Antibody Fv design against Nanoarchaeota Cas2

The starting design is an antibody Fv modelled against the CRISPR-associated endoribonuclease Cas2 from Nanoarchaeota. All structures are predictions, and every effect comes from comparing computed interfaces, with nothing measured.

Target: MQYKINMYAIVVYDVNVSRQNQIREFLRKYLYHVQRSVFEGEISPSSLYYMKKILQSYIGETDSLIIYVLRDKSCLMDKIVLGEDKDLQIY

Starting design: VH: EVKLQESGAELVKPGASVKLSCKASGYTFIDYRMDWVKQRPGQGLEWIGNIYPEYDYTNYNEKFKNKATLTVDTSSSTAYMQLSSLTSDDSAVYYCARGQDLFSSSPEDLYSFWGQGTSVTVSS VL: DIVMTQSQKFMSTSVGDRVSITCKASQNINDLVSWYQQKPGKSPKPLIYWASKRHTGVPDRFTGSRSGTDFTLTISNVQSEDLADYFCEQYHDESLTFGAGTKLELK

In silico complex, binder last:
Amino acid sequence: MQYKINMYAIVVYDVNVSRQNQIREFLRKYLYHVQRSVFEGEISPSSLYYMKKILQSYIGETDSLIIYVLRDKSCLMDKIVLGEDKDLQIY
Amino acid sequence: EVKLQESGAELVKPGASVKLSCKASGYTFIDYRMDWVKQRPGQGLEWIGNIYPEYDYTNYNEKFKNKATLTVDTSSSTAYMQLSSLTSDDSAVYYCARGQDLFSSSPEDLYSFWGQGTSVTVSS
Amino acid sequence: DIVMTQSQKFMSTSVGDRVSITCKASQNINDLVSWYQQKPGKSPKPLIYWASKRHTGVPDRFTGSRSGTDFTLTISNVQSEDLADYFCEQYHDESLTFGAGTKLELK
């Protein structure tokens, strides 16, 4: 696979507690866990497409999941963190 | 109306190369992934690879990555596939098919539009 | 690669019958399976996505189902125009794969 362009994604979700662990574990494969229900990071077009498809298969009737896609990381002018900056791992 | 018009049939010699085209119309070309699929006579379908036109980003089936090269010309809304070092195993019908918009939330629109197929015959 | 196995290459049927075409995935692929119909000399047409959702315009007699890694396309009340090749496809992975196809023929 030829690596050419990375976009930047921010994933925010509000899902049923029964599906939260499944979604977190899947997202950790692609993005950094920055808040309880927030992931972000660089992603290729194919990985974004794959990630979107798998997340669609997980999402239940009452769930909400939003993927914000930036052209690249430089479109994120700054990240202002107030309080503890948690690059979370499974505790 | 979405339409994918593929180039005409090819009769080629072993060892040669051929470049197939797929001209798209009726939609915004750069928004949709284009996939290529091979079908040998009496056989099922084999996925060759795809290209994301806006990013010129390609993915290949490992079986085809030394056989096929996918490109696009966004100014003419045309996708291309070059097949190299042709052998009798490359004799097949080749389809282009429009994939889903990368940012679509709709799951339904996978491979809804196909070209008519281009027959490639490799003869000695 | 994920292998999609359609063990039946041919199936004979009669108009009005109910037939089931099966496809087995070599690993868990969730519901990320599509079914396609292809008639001779024509390009494939989508029937089912997400294992069980009908593509727009597909008659109700076509239904898809899943049990683990086993996927089934069922055609109720077979019509003469349903005589075609049927392929499953997985799109769980970036590297897409198709089943070998099942040809549905009149008895």

Binder residues carry H: (heavy chain) or L: (light chain), and target residues have no prefix. Numbering is sequential along each chain and follows no antibody scheme.

The Fv sits mainly along the target's helical stretch from P45 to S57. CDR-H2 covers the P45 end, CDR-H3 reaches across L48 and Y49 toward the strand residue V69, and the light chain meets K53 through S57. Each variant is built on, and compared with, the best design so far, called the template.

Variant 1. H:D56E lengthens a CDR-H2 acid that has no stable target contact, and H:S104G removes the side chain of a CDR-H3 residue whose backbone hydrogen-bonds to K52. This variant may well bind far less tightly than the template, which is kept. It has no reliable pose, so contacts cannot explain the drop. Either substitution could disturb the shape of its loop.

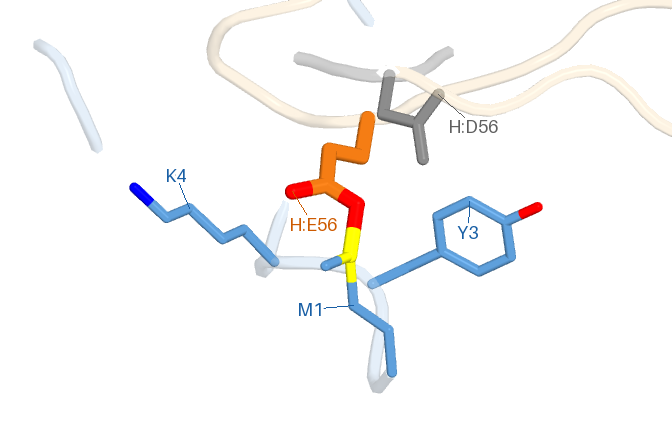
H:D56E near target M1, Y3 and K4, with the old side chain gray, the new one orange and the target's residues blue. Here and below, any dashes link polar atoms that lie close in one sampled model; the text goes by what most predictions agree on, which may be fewer bonds.

Variant 2. H:Y55L replaces a CDR-H2 ring lying against I5, M7 and P45, while H:F103W enlarges the CDR-H3 ring touching L48 and V69. Once both are introduced, the Fv is predicted to become a weaker binder, and the template stands. The model cannot place it with confidence. Leucine may cover its patch poorly, or tryptophan may be too bulky.

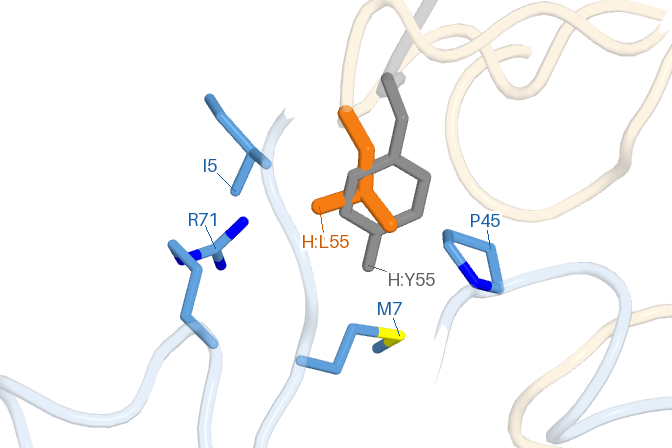
H:Y55L with target I5, M7, P45 and R71.

Variant 3. L:N30L makes a CDR-L1 residue hydrophobic where it only grazes I54, S57 and Y58. L:D93E lengthens a CDR-L3 acid that brushes Y50 and K53. Modelled in complex with the target, the variant is seemingly little different as a binder and is not adopted. The leucine rests against Y58 and the glutamate hardly reaches Y50, while L:H92 loses I54. Gain and loss may cancel.

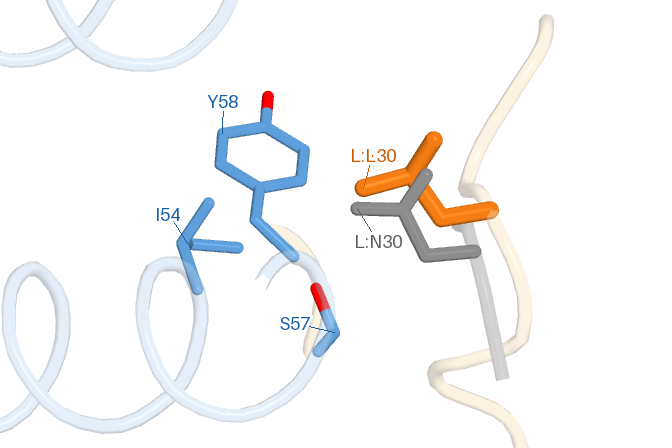
L:N30L with target I54, S57 and Y58.

Variant 4. L:N30L returns with L:Y91G, in CDR-L3, where the tyrosine lies against K53 and hydrogen-bonds to it through the backbone. Predicted recognition of the target improves, and this becomes the template. The leucine now meets both I54 and Y58, the glycine keeps the backbone bond, and L:D31 gains a hydrogen bond to S57, though L:E94 loses its packing on S46. Removing the ring may let the light chain settle more favorably on the helix, but neither substitution is tested alone.

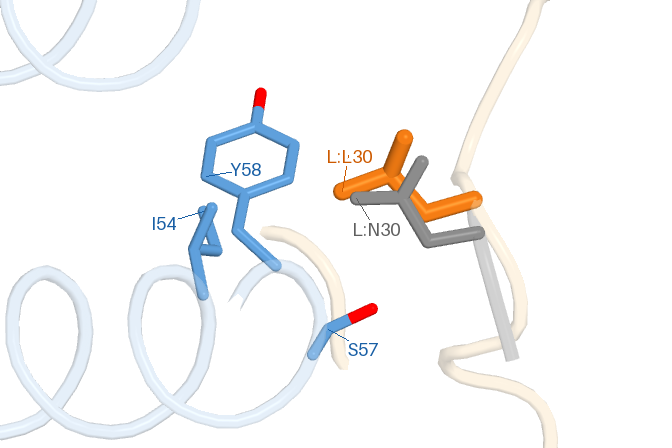
L:N30L with target I54, S57 and Y58.

Variant 5. H:Y52E puts an acid in place of the CDR-H2 ring covering P45, S46 and Y49. L:E94D shortens a CDR-L3 side chain resting on Y50. The variant is expected to be a far worse binder than the template and is dropped. No dependable pose emerges. A charge against proline and tyrosine surfaces is a plausible cause, though the shorter acid may contribute.

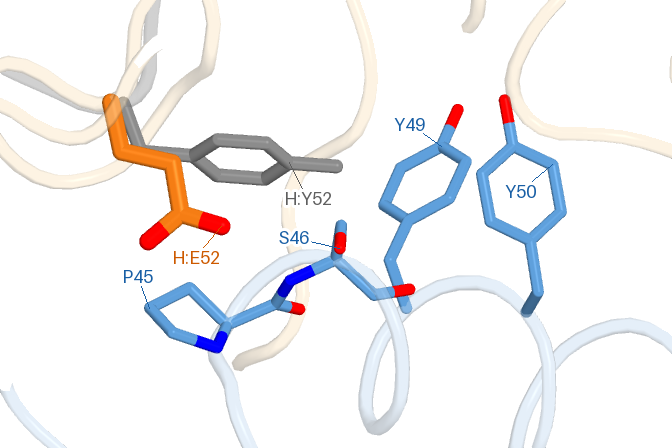
H:Y52E, laid onto the template's pose, with target P45, S46, Y49 and Y50.

Variant 6. H:Y52M tries methionine against P45, S46 and Y49. H:D109W replaces a CDR-H3 acid that hydrogen-bonds to Y49 and forms a salt bridge with K53. The variant may well bind about as tightly as the template, which stays. Methionine keeps the tyrosine's contacts, suggesting that nonpolar bulk is enough here. Tryptophan spreads over Y49, K52, K53 and Q56 and hydrogen-bonds to Q56, perhaps making up for the lost salt bridge.

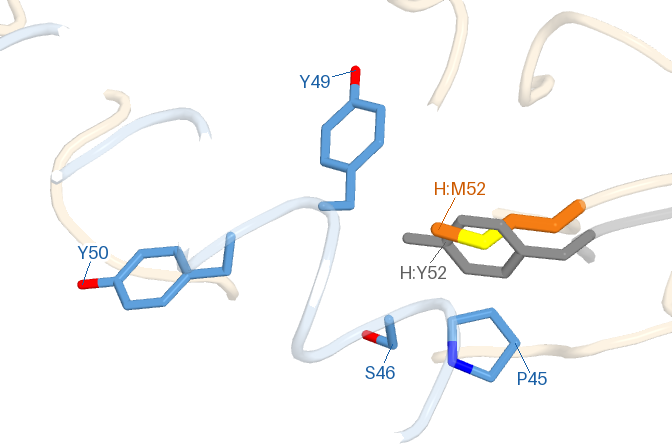
H:Y52M with target P45, S46, Y49 and Y50.

Variant 7. Both substitutions are in CDR-H3: H:Q100F, at a residue touching Y49, and H:S105T, at one whose backbone hydrogen-bonds to Q56. With these introduced, predicted binding is neither clearly tighter nor weaker, so the template is unchanged. Phenylalanine still touches Y49, while threonine only skims Q56. Contacts elsewhere shift both ways, and the added ring brings no evident net benefit.

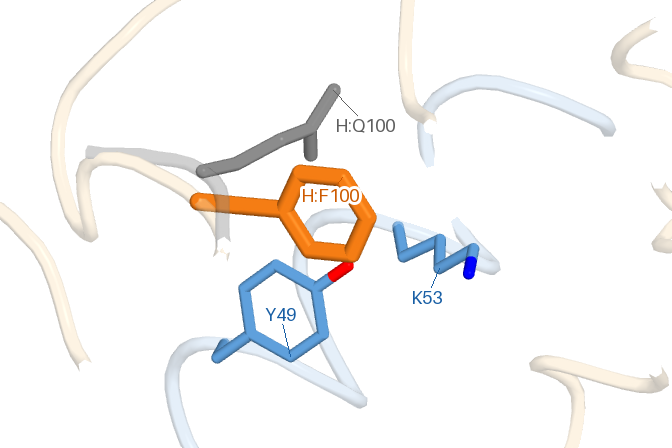
H:Q100F with target Y49 and K53.

Variant 8. H:S105N changes the same neighbor of Q56, and H:D109N neutralizes the acid paired with Y49 and K53. In the modelled complex the variant appears a weaker binder, and it is set aside. H:N105 hardly reaches Q56, and H:N109 has no lasting contact. Variant 7 tolerates losing the Q56 bond, so position 109 is the likelier cause: asparagine offers neither aspartate's charge nor tryptophan's broad surface.

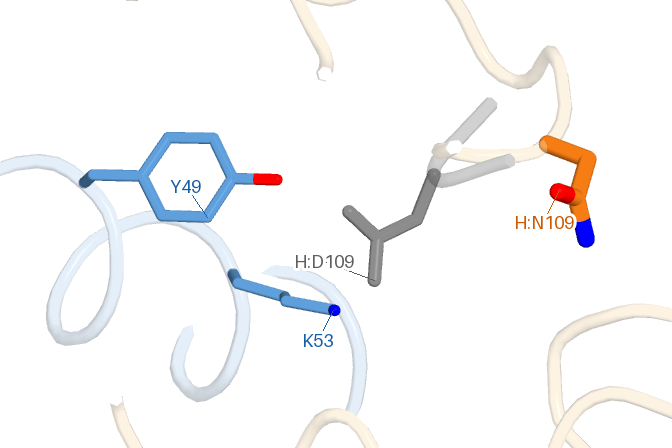
H:D109N with target Y49 and K53.

Variant 9. H:Y55F removes the hydroxyl from the ring on M7 and P45. H:P107I replaces a CDR-H3 proline that just brushes Q56. Computed recognition is better than in the template, and both substitutions are carried forward. Phenylalanine keeps both contacts, as suits a nonpolar patch, and isoleucine packs against Q56. That closer contact may explain the gain, although the effects cannot be separated.

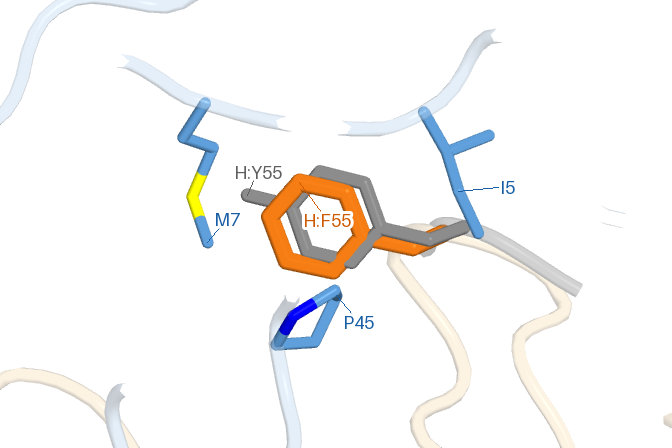
H:Y55F with target I5, M7 and P45.

Variant 10. H:S104G revisits the residue bonded to K52, and L:L30I moves the branch point of the side chain on I54 and Y58. This is predicted to be about as good a binder as the template, which remains. Glycine preserves the backbone bond, pointing to H:D56E as the likelier problem in variant 1, albeit on a different template. Isoleucine makes only glancing contact, perhaps offset by L:L32 reaching I54.

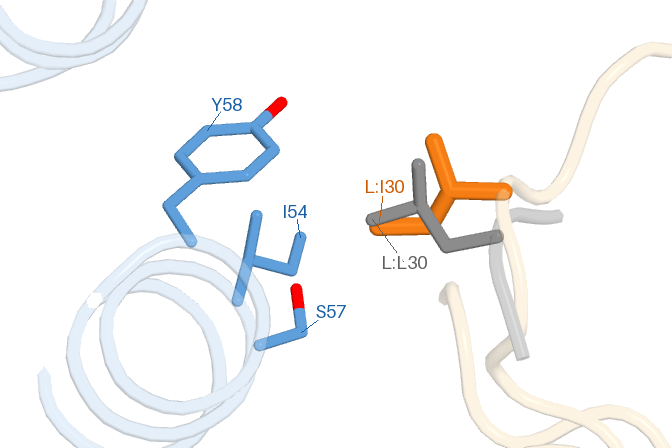
L:L30I with target I54, S57 and Y58.

Variant 11. H:R33I replaces a CDR-H1 arginine that lies on Y49 and hydrogen-bonds to Y50. H:F103Q swaps the ring on M7, L48 and V69 for an amide. The variant may well bind much less tightly than the template and is discarded. Its pose is unresolved. Glutamine probably suits the hydrophobic patch poorly, and isoleucine lacks arginine's reach and hydrogen bonding, so either could be responsible.

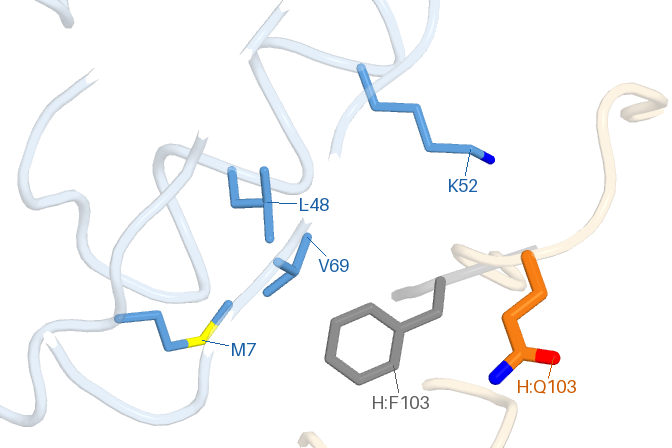
H:F103Q with target M7, L48, K52 and V69.

Variant 12. H:E54Q neutralizes a CDR-H2 acid salt-bridged to R71, and L:L30N restores asparagine beside I54 and Y58. With both in place, the Fv is expected to become a weaker binder, and the template holds. Glutamine makes no persistent contact, and asparagine only skims S57 and Y58. Since variant 10 tolerates looser packing at light position 30, the lost salt bridge may matter more.

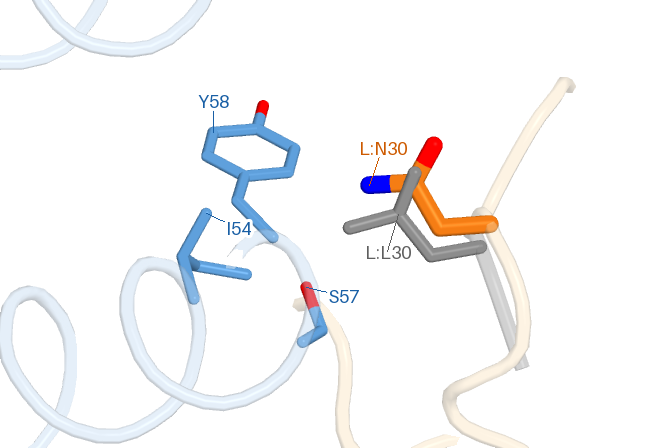
L:L30N with target I54, S57 and Y58.

Variant 13. L:L30F puts a ring against I54 and Y58, and L:D93R reverses the charge of a residue that grazes Y50. Modelled with the target, the variant is seemingly a weaker binder and is not kept. Both positions retain their contacts, which leaves the result largely unexplained. A positive charge near the lysine-bearing helix is one possibility.

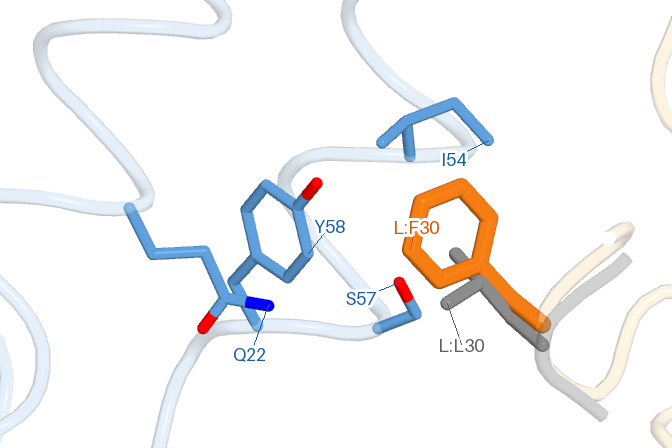
L:L30F with target Q22, I54, S57 and Y58.

Variant 14. H:Q100D replaces a glutamine that touches Y49 and bonds to it through the backbone. H:I107V trims the side chain on Q56. Predicted recognition improves over the template, and this variant takes its place. The aspartate side chain hydrogen-bonds to Y49, while valine contacts Y49, K52, K53 and Q56 and adds a backbone bond to Q56. H:D109 also gains a bond to Y49 and L:H92 one to Y50, though H:R33 loses its own to Y50. The two smaller residues may together seat CDR-H3 closer to the helix.

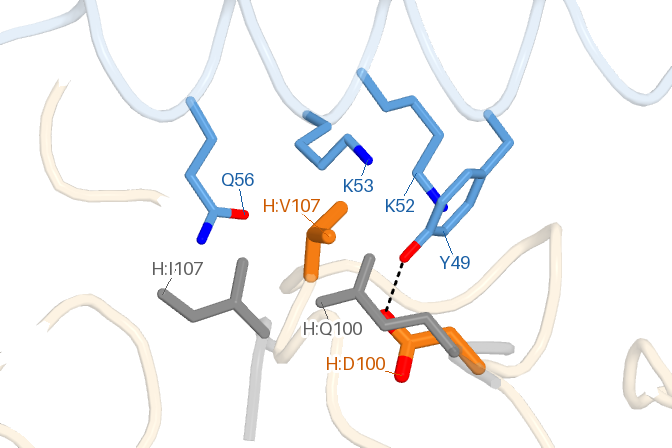
H:I107V and H:Q100D with target Y49, K52, K53 and Q56.

Variant 15. H:R33K changes the basic residue on Y49, and L:L32P puts proline at a CDR-L1 position touching K53. The variant is computed to be a worse binder than the template and is not adopted. Both contacts survive, so they do not explain the loss. Lysine lacks arginine's flat face for lying on a ring, and proline may strain its loop.

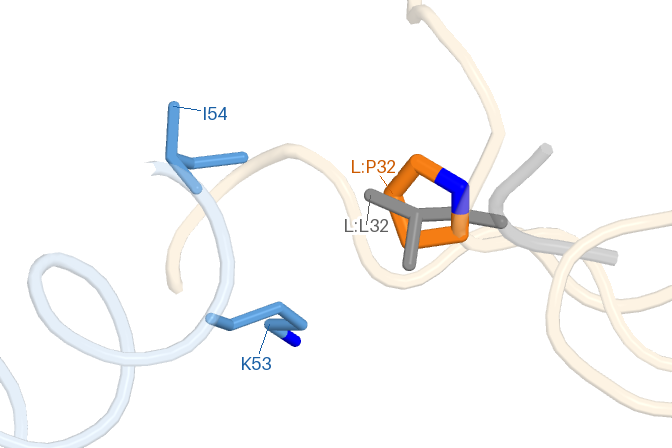
L:L32P with target K53 and I54.

The best design is variant 14, which differs from the start by H:Y55F, H:Q100D, H:P107V, L:N30L and L:Y91G. It is predicted to bind far better than the starting design, with moderate confidence in the modelled interface.

Final design: VH: EVKLQESGAELVKPGASVKLSCKASGYTFIDYRMDWVKQRPGQGLEWIGNIYPEFDYTNYNEKFKNKATLTVDTSSSTAYMQLSSLTSDDSAVYYCARGDDLFSSSVEDLYSFWGQGTSVTVSS VL: DIVMTQSQKFMSTSVGDRVSITCKASQNILDLVSWYQQKPGKSPKPLIYWASKRHTGVPDRFTGSRSGTDFTLTISNVQSEDLADYFCEQGHDESLTFGAGTKLELK

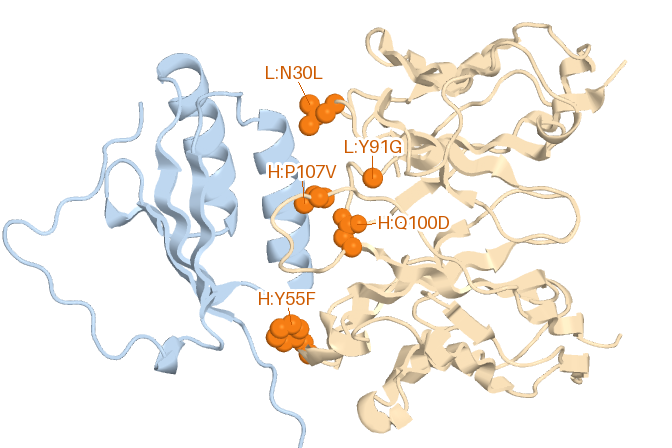
The whole final complex, with the target pale blue, the binder pale orange and side chains that differ from the start as orange spheres.

The predictions favor a binder that follows the P45–S57 helix, with CDR-H3 gripping Y49, K52, K53 and Q56. They favor aspartates at H:100 and H:109 for Y49 and K53, a compact valine at H:107, and arginine at H:33. Beside the helix, they favor phenylalanines at H:55 and H:103 over the hydrophobic M7, P45, L48 and V69, tyrosine or methionine at H:52, and an acid at H:54 facing R71. On the light chain, the preferred pairing is glycine at L:91 with leucine at L:30, although that leucine is not among the final model's firm contacts.

Substitutions come in pairs, so individual blame is tentative. Even so, the predictions argue against polar or charged side chains at H:52 and H:103, amides replacing the acids at H:54 and H:109, and assuming that a residue without target contacts, such as H:D56, is free to change.